Minibinder design against a Blastopirellula DUF4259 protein

This site on the DUF4259 domain-containing protein from Blastopirellula posed a problem of mixed chemistry. Acidic side chains lay beside nonpolar patches and exposed loop backbone, so a binder had to cover greasy surface without stranding polar groups. All structures and binding outcomes here were computed, not measured.

Target: MGTFGTGVFDNDGALDFVCEMVSQLTDKINTCFEDGSADLEEEGDAVLLPAVAVISLLAKNCHAAPPDLEVIYSWRERFLAIYDQQIDDLDPEPAYKAERRQVVEATFEDLVTLAKMFAEE

Starting 70-residue minibinder: HRSRNMRRSARERLRAALRDDMRRARSRIQIVRIALREQGGDSPELQRKLEESQERLATLKAEYRRLFER

The two are predicted to dock like this:
Amino acid sequence: MGTFGTGVFDNDGALDFVCEMVSQLTDKINTCFEDGSADLEEEGDAVLLPAVAVISLLAKNCHAAPPDLEVIYSWRERFLAIYDQQIDDLDPEPAYKAERRQVVEATFEDLVTLAKMFAEE
Amino acid sequence: HRSRNMRRSARERLRAALRDDMRRARSRIQIVRIALREQGGDSPELQRKLEESQERLATLKAEYRRLFER
């Protein structure tokens, strides 16, 4: 049993647990893109984007390494394309549309920043 | 047809498993580095754990490149 300190996440067992959570969230995000659930009327807003944010929390607070940068960049590109193609179909207030897009961009950028930190040796 | 689909599925599972193992190694490196900074870098045990995790990550990266990158 490997331990590295007294914190809740400072052992190999806790590490395995939080890394598995990242793996499950990654699978959920990928499934959303593959089966059409990433549409804004489906689970794009309700599952996909929150899952990205939760991975950031696990990375920041629990030391669980995020996915590789190339995966995150692909997610960002694909979700922003969905957003830009579909948001007007929801008839949003103009301020909401602009502010939400900024939230989407920030959500992915937060994860990119964390992934860069873990990629540094 | 089923055999070919099983081979593709097995390769995809292997790719995912390697990526998961690399993430675990990166997480361990991060945790050990934080612990070393808190102790001022004086722990031979933590230094050894860091080196082991770095070696593990290097091995996994080489295997991933061999199997999935050109």

The starting design served as the first lead. Mutations were always in the binder, in its first helix unless noted. Three-letter names refer to target residues unless marked as the binder's.

1. The first trial changed arginine 23 to lysine, arginine 26 to glycine and isoleucine 31 to methionine. The arginines had touched Ala65 and the Phe118 backbone, respectively, and the isoleucine Phe4 and His63. Applied to the current lead, these mutations were predicted to disfavor binding. No reliable pose emerged, although glycine may have weakened the helix.

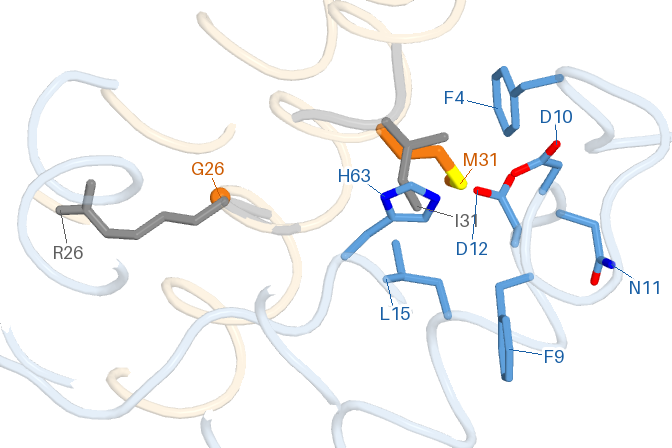
Isoleucine 31 to methionine and arginine 26 to glycine, with target Phe4 and His63 (old side chains gray, new orange, target residues blue). Here and below, any dashes link polar atoms that lie close in one sampled model; the text goes by what most predictions agree on, which may be fewer bonds.

2. Arginine 19 to lysine, arginine 23 to serine and serine 27 to asparagine altered residues that had met Glu70, Ala65, and Leu15 plus the His63 and Ala65 backbone, respectively. The model suggested a far less potent binder than the current lead. Its placement was too uncertain to reveal why.

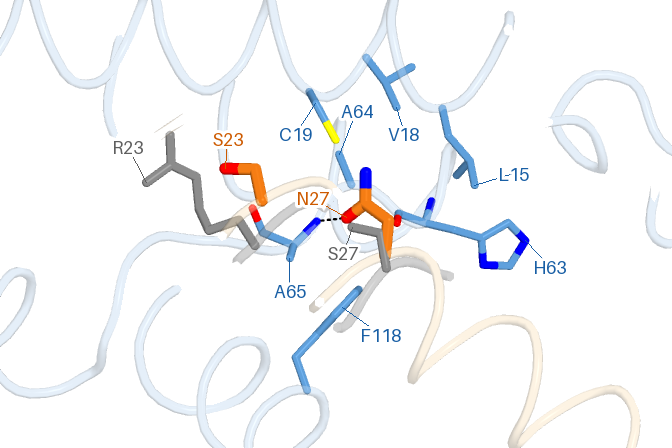
Serine 27 to asparagine and arginine 23 to serine, with target Leu15, His63 and Ala65.

3. Histidine 1 to serine changed a free loop residue, while isoleucine 31 to leucine and valine 32 to alanine changed residues resting on Phe4, the former also on His63. Carrying these mutations, the binder was improved in predicted binding and became the current lead. The leucine additionally reached Asp10 and Leu15, perhaps fitting better, and the binder's Arg28 gained a salt bridge to Asp16.

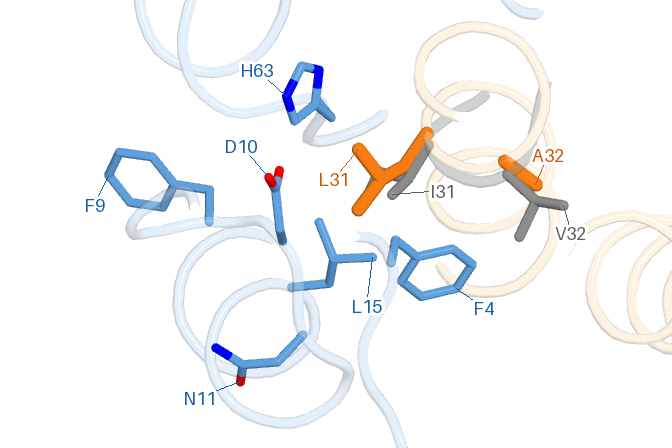
Isoleucine 31 to leucine and valine 32 to alanine, with target Phe4, Asp10, Leu15 and His63.

4. Next came arginine 23 to tyrosine, arginine 24 to tyrosine and alanine 32 to tryptophan. The first arginine had hydrogen-bonded to Ser23 and the Ala65 backbone, the second had paired with Glu20, and the alanine had touched Phe4. With these mutations, binding was expected to be much poorer. The complex could not be modeled confidently, though the bulky rings may have crowded it.

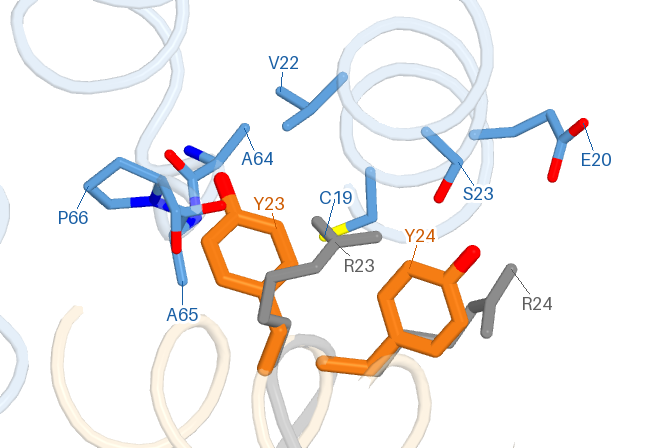
Arginine 23 to tyrosine and arginine 24 to tyrosine, superimposed, with target Cys19, Glu20 and Ser23.

5. Glutamine 39 to arginine accompanied two second-helix mutations, leucine 46 to phenylalanine and lysine 49 to glutamate. All the old residues had bordered Phe4, the glutamine only faintly, and the lysine had bonded to the Met1 backbone. The combination disfavored binding in the model. The glutamate lost that bond, and its charge probably suited this acidic surface poorly.

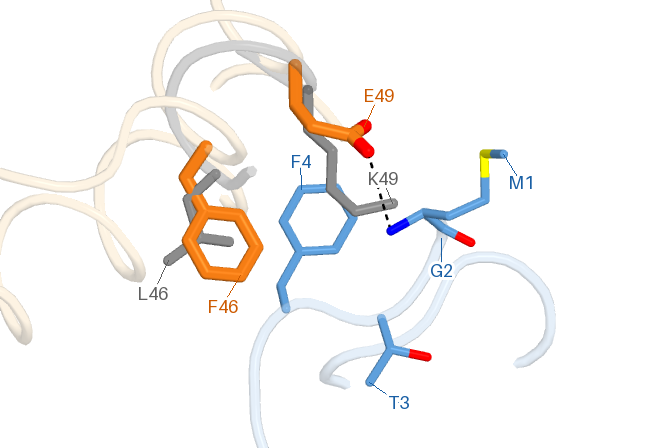
Lysine 49 to glutamate and leucine 46 to phenylalanine, with target Met1 and Phe4.

6. This trial changed serine 27 to threonine, glutamine 30 to histidine and alanine 35 to lysine. These had contacted the His63 and Ala65 backbone, Phe118, and Phe4, respectively. The variant was predicted to be more potent and became the current lead. Threonine kept the Ala65 bond while packing against Leu15, Cys19 and His63; histidine added His63 contact and a bond to Glu121; lysine paired with Asp10. Any of these could have helped.

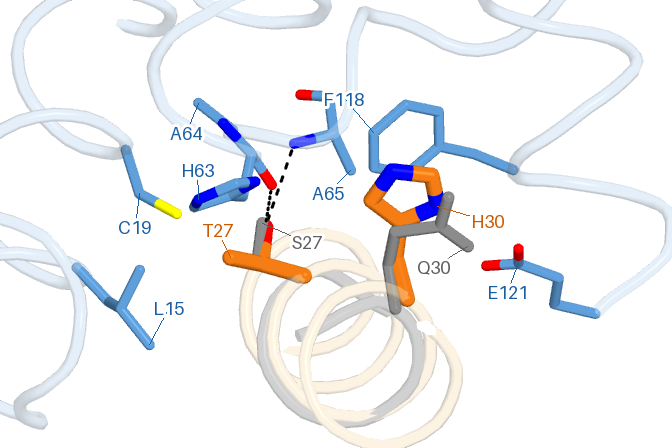
Serine 27 to threonine and glutamine 30 to histidine, with target Leu15, Cys19, His63 and Glu121.

7. Arginine 23 to methionine, arginine 24 to valine and second-helix leucine 46 to alanine replaced, in order, a hydrogen-bond donor to Cys19, Ser23 and Ala65, a partner of Asp16 and Glu20, and a Phe4 contact. So mutated, the binder was impaired in predicted binding. Methionine and valine offered only packing, and alanine scarcely reached Phe4, so polar and nonpolar losses may both have counted.

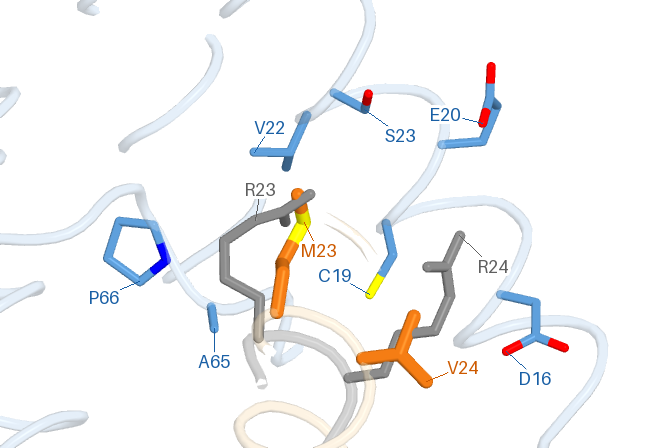
Arginine 23 to methionine and arginine 24 to valine, with target Asp16, Cys19, Glu20 and Ser23.

8. Arginine 26 to lysine joined glutamate 45 to tyrosine and lysine 49 to arginine, both in the second helix. Of the old residues, only the lysine had made firm contact, with Phe4. Binding was expected to be comparable, and the current lead stayed. The new residues engaged Asp68, the Thr3 backbone and Asp12, respectively, but the binder's Arg19 lost Glu70 and its His30 lost His63, possibly canceling the gains.

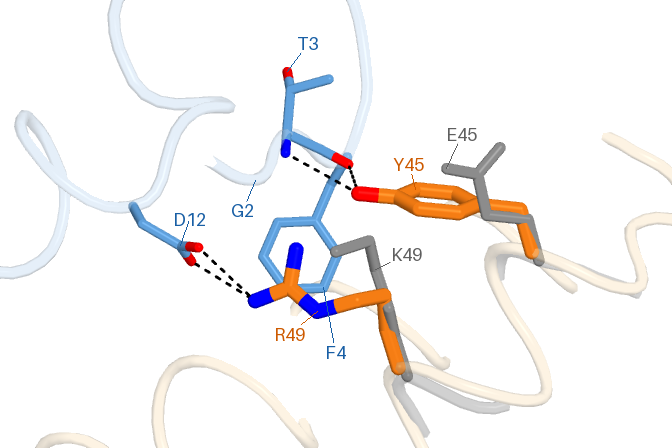
Lysine 49 to arginine and glutamate 45 to tyrosine, with target Thr3, Phe4 and Asp12.

9. The mutations were alanine 16 to isoleucine, leucine 31 to tyrosine and arginine 33 to histidine. The alanine had lacked steady contacts, the leucine had touched Phe4, Leu15 and His63, and the arginine Glu121. Together they favored binding in the model, giving a new current lead. Tyrosine kept the packing and hydrogen-bonded to Asp10, plausibly suiting this partly polar patch, while histidine stayed against Glu121. The binder's Arg19 switched to Asp27, and its Arg24 lost its salt bridges.

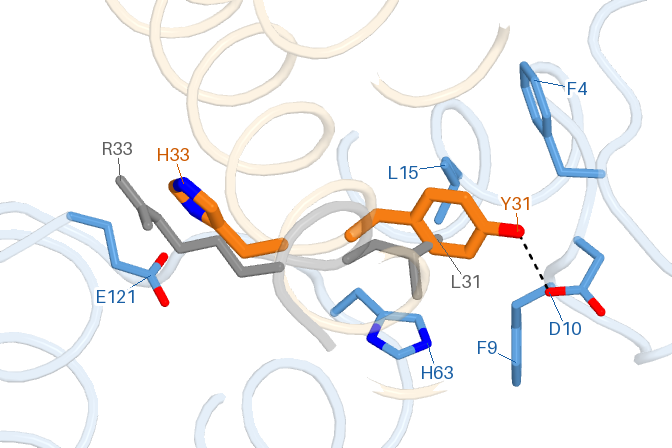
Leucine 31 to tyrosine and arginine 33 to histidine, with target Phe4, Asp10, His63 and Glu121.

10. Arginine 24 to glutamate, tyrosine 31 to leucine and second-helix leucine 46 to phenylalanine altered contacts with Asp16 and Cys19, the patch around Asp10, and Phe4, respectively. The predicted result was a far less potent binder. The Asp10 hydrogen bond vanished, and glutamate sat close to Asp16. Since leucine 31 had served in earlier leads, charge repulsion probably added to the damage.

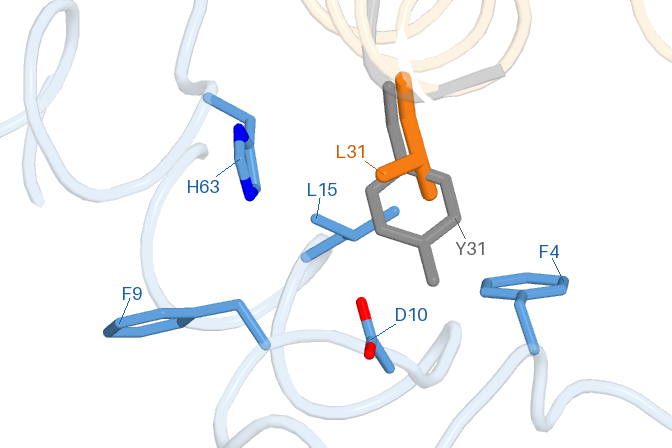
Tyrosine 31 to leucine, with target Phe4, Asp10, Leu15 and His63.

11. This trial combined arginine 23 to tyrosine, arginine 28 to glycine and histidine 30 to lysine. In order, these had bonded to Ser23 and Ala65, Asp12 and Asp16, and Glu121. The variant was severely impaired in modeled binding. Tyrosine bonded to Thr26 instead, glycine made no stable contact, and lysine retained only Phe118, suggesting that too many polar anchors had gone.

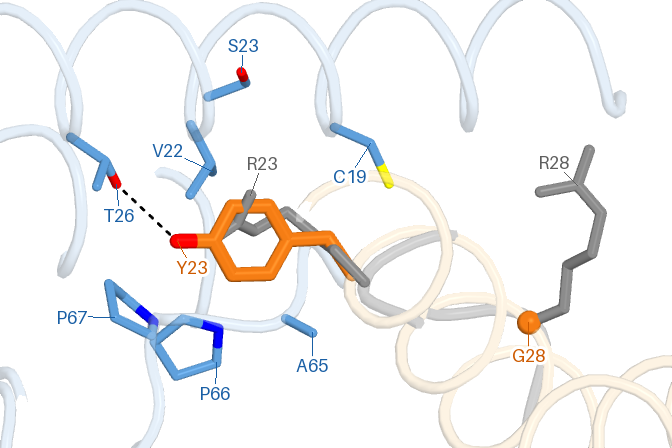
Arginine 23 to tyrosine and arginine 28 to glycine, with target Val22, Ser23, Thr26 and Pro67.

12. Aspartate 20 to tyrosine, tyrosine 31 to methionine and lysine 35 to tyrosine replaced a residue bonded to Ser23 and the pair that held Asp10. Binding was expected to be much poorer. Tyrosine 20 turned to the Asp16 backbone, methionine only packed, and tyrosine 35 hydrogen-bonded to Asp10. Losing the salt bridge there may have hurt, but the contacts did not fully explain so large a drop.

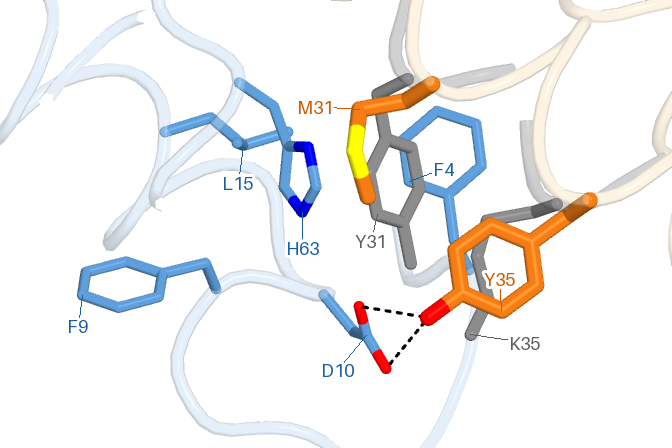
Tyrosine 31 to methionine and lysine 35 to tyrosine, with target Phe4, Asp10 and His63.

13. Arginine 23 to serine, threonine 27 to serine and tyrosine 31 to asparagine shortened side chains that had covered the surface from Val22 through Leu15 to Phe4. They were predicted to disfavor binding. Serine 23 hardly reached the target, serine 27 kept only backbone bonds, and asparagine bonded to His63 instead of Asp10. Reduced packing was a likely cause.

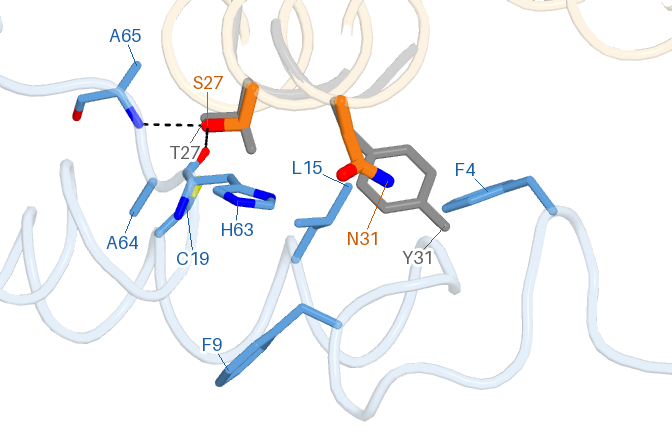
Tyrosine 31 to asparagine and threonine 27 to serine, with target Leu15, Cys19, His63 and Ala65.

14. Arginine 19 to asparagine, threonine 27 to isoleucine and arginine 28 to valine replaced the partners of Asp27, the Ala65 backbone, and Asp12 and Asp16, respectively. The model indicated a far less potent binder, docked differently. Asparagine lost contact, isoleucine lay against Phe4, Leu15 and His63, and valine moved to Glu121. The lost polar bonds had probably helped orient the helix.

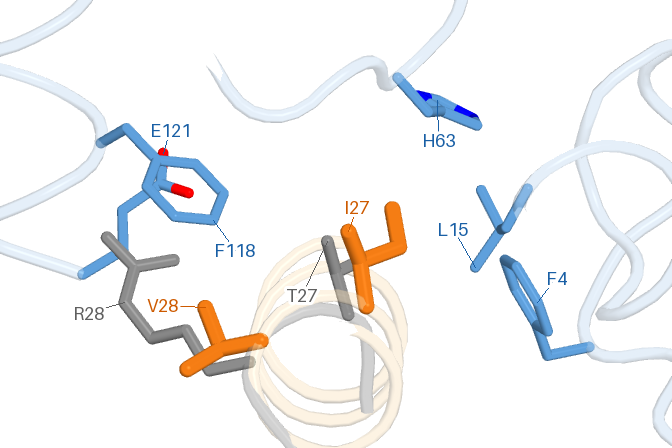
Threonine 27 to isoleucine and arginine 28 to valine, superimposed, with target Phe4, His63 and Glu121.

15. Arginine 23 to lysine and arginine 28 to lysine altered the links to Ser23 and Ala65 and to Asp12 and Asp16, while isoleucine 34 to leucine changed a faint His63 contact. Carrying them, the binder was greatly impaired in predicted binding. The helix was repositioned, with lysine 23 at Asp10 and lysine 28 at Phe118. Charge alone apparently could not replace arginine's broad hydrogen-bonding group.

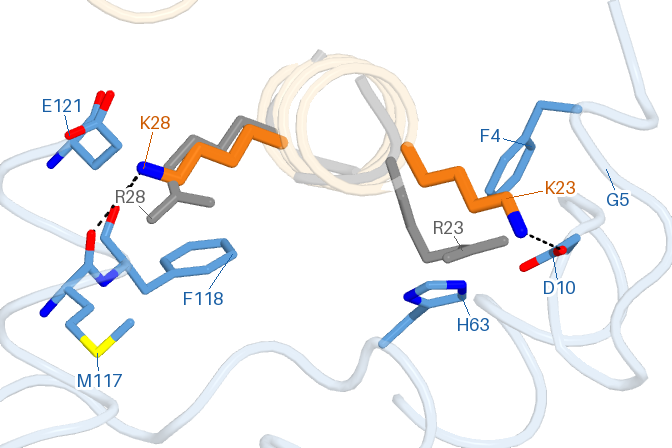
Arginine 23 to lysine and arginine 28 to lysine, superimposed, with target Asp10, Phe118 and Glu121.

16. Arginine 23 to methionine, arginine 28 to tyrosine and tyrosine 31 to methionine replaced residues bonded to Ser23 and Ala65, Asp12 and Asp16, and Asp10, respectively. Binding was expected to be comparable, so the current lead stayed. The methionines only packed, but tyrosine 28 covered Asp12 and Leu15 and hydrogen-bonded to Asp16. This, with a restored salt bridge from the binder's Arg24 to Asp16, may have compensated.

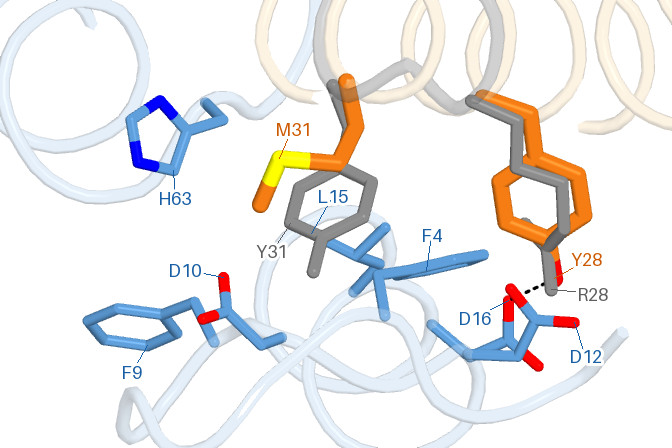
Tyrosine 31 to methionine and arginine 28 to tyrosine, with target Asp12, Leu15 and Asp16.

The best design came from trial 9 and also carried the mutations of trials 3 and 6. It had a confidently modeled interface and was predicted to bind far better than the start.

Final design: SRSRNMRRSARERLRIALRDDMRRARTRIHYAHIKLREQGGDSPELQRKLEESQERLATLKAEYRRLFER

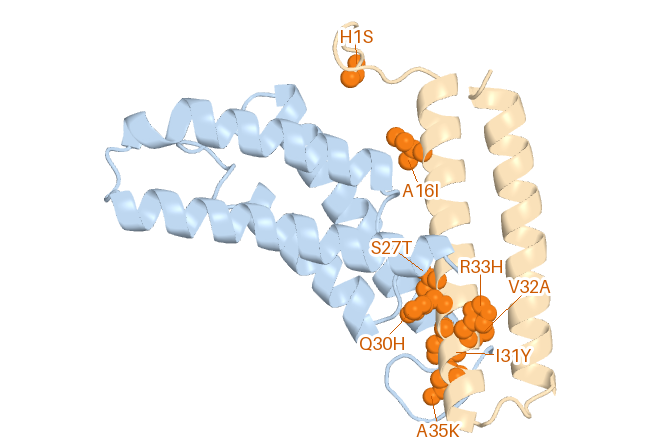
The final complex, with the target pale blue, the binder pale orange and side chains differing from the start as orange spheres.

Although no mutation was tested alone, the predictions favored a first helix that combined packing with hydrogen bonding. Its core was the binder's Thr27, against Leu15, Cys19 and the Ala65 backbone; its His30, against Phe118 and Glu121; and its Tyr31, spanning Phe4, His63 and Asp10. The binder's Arg19, Arg28 and Lys35 matched the surrounding acids, its Asp20 and Arg23 held Ser23, and its second-helix Leu46 and Lys49 covered Phe4. Methionines at 23 and 31 with tyrosine at 28 were tolerated together. The predictions argued against combinations that put glutamate at binder position 24 or 49, glycine at 26 or 28, lysine or tyrosine at 23, or shorter side chains at 23, 27 and 31.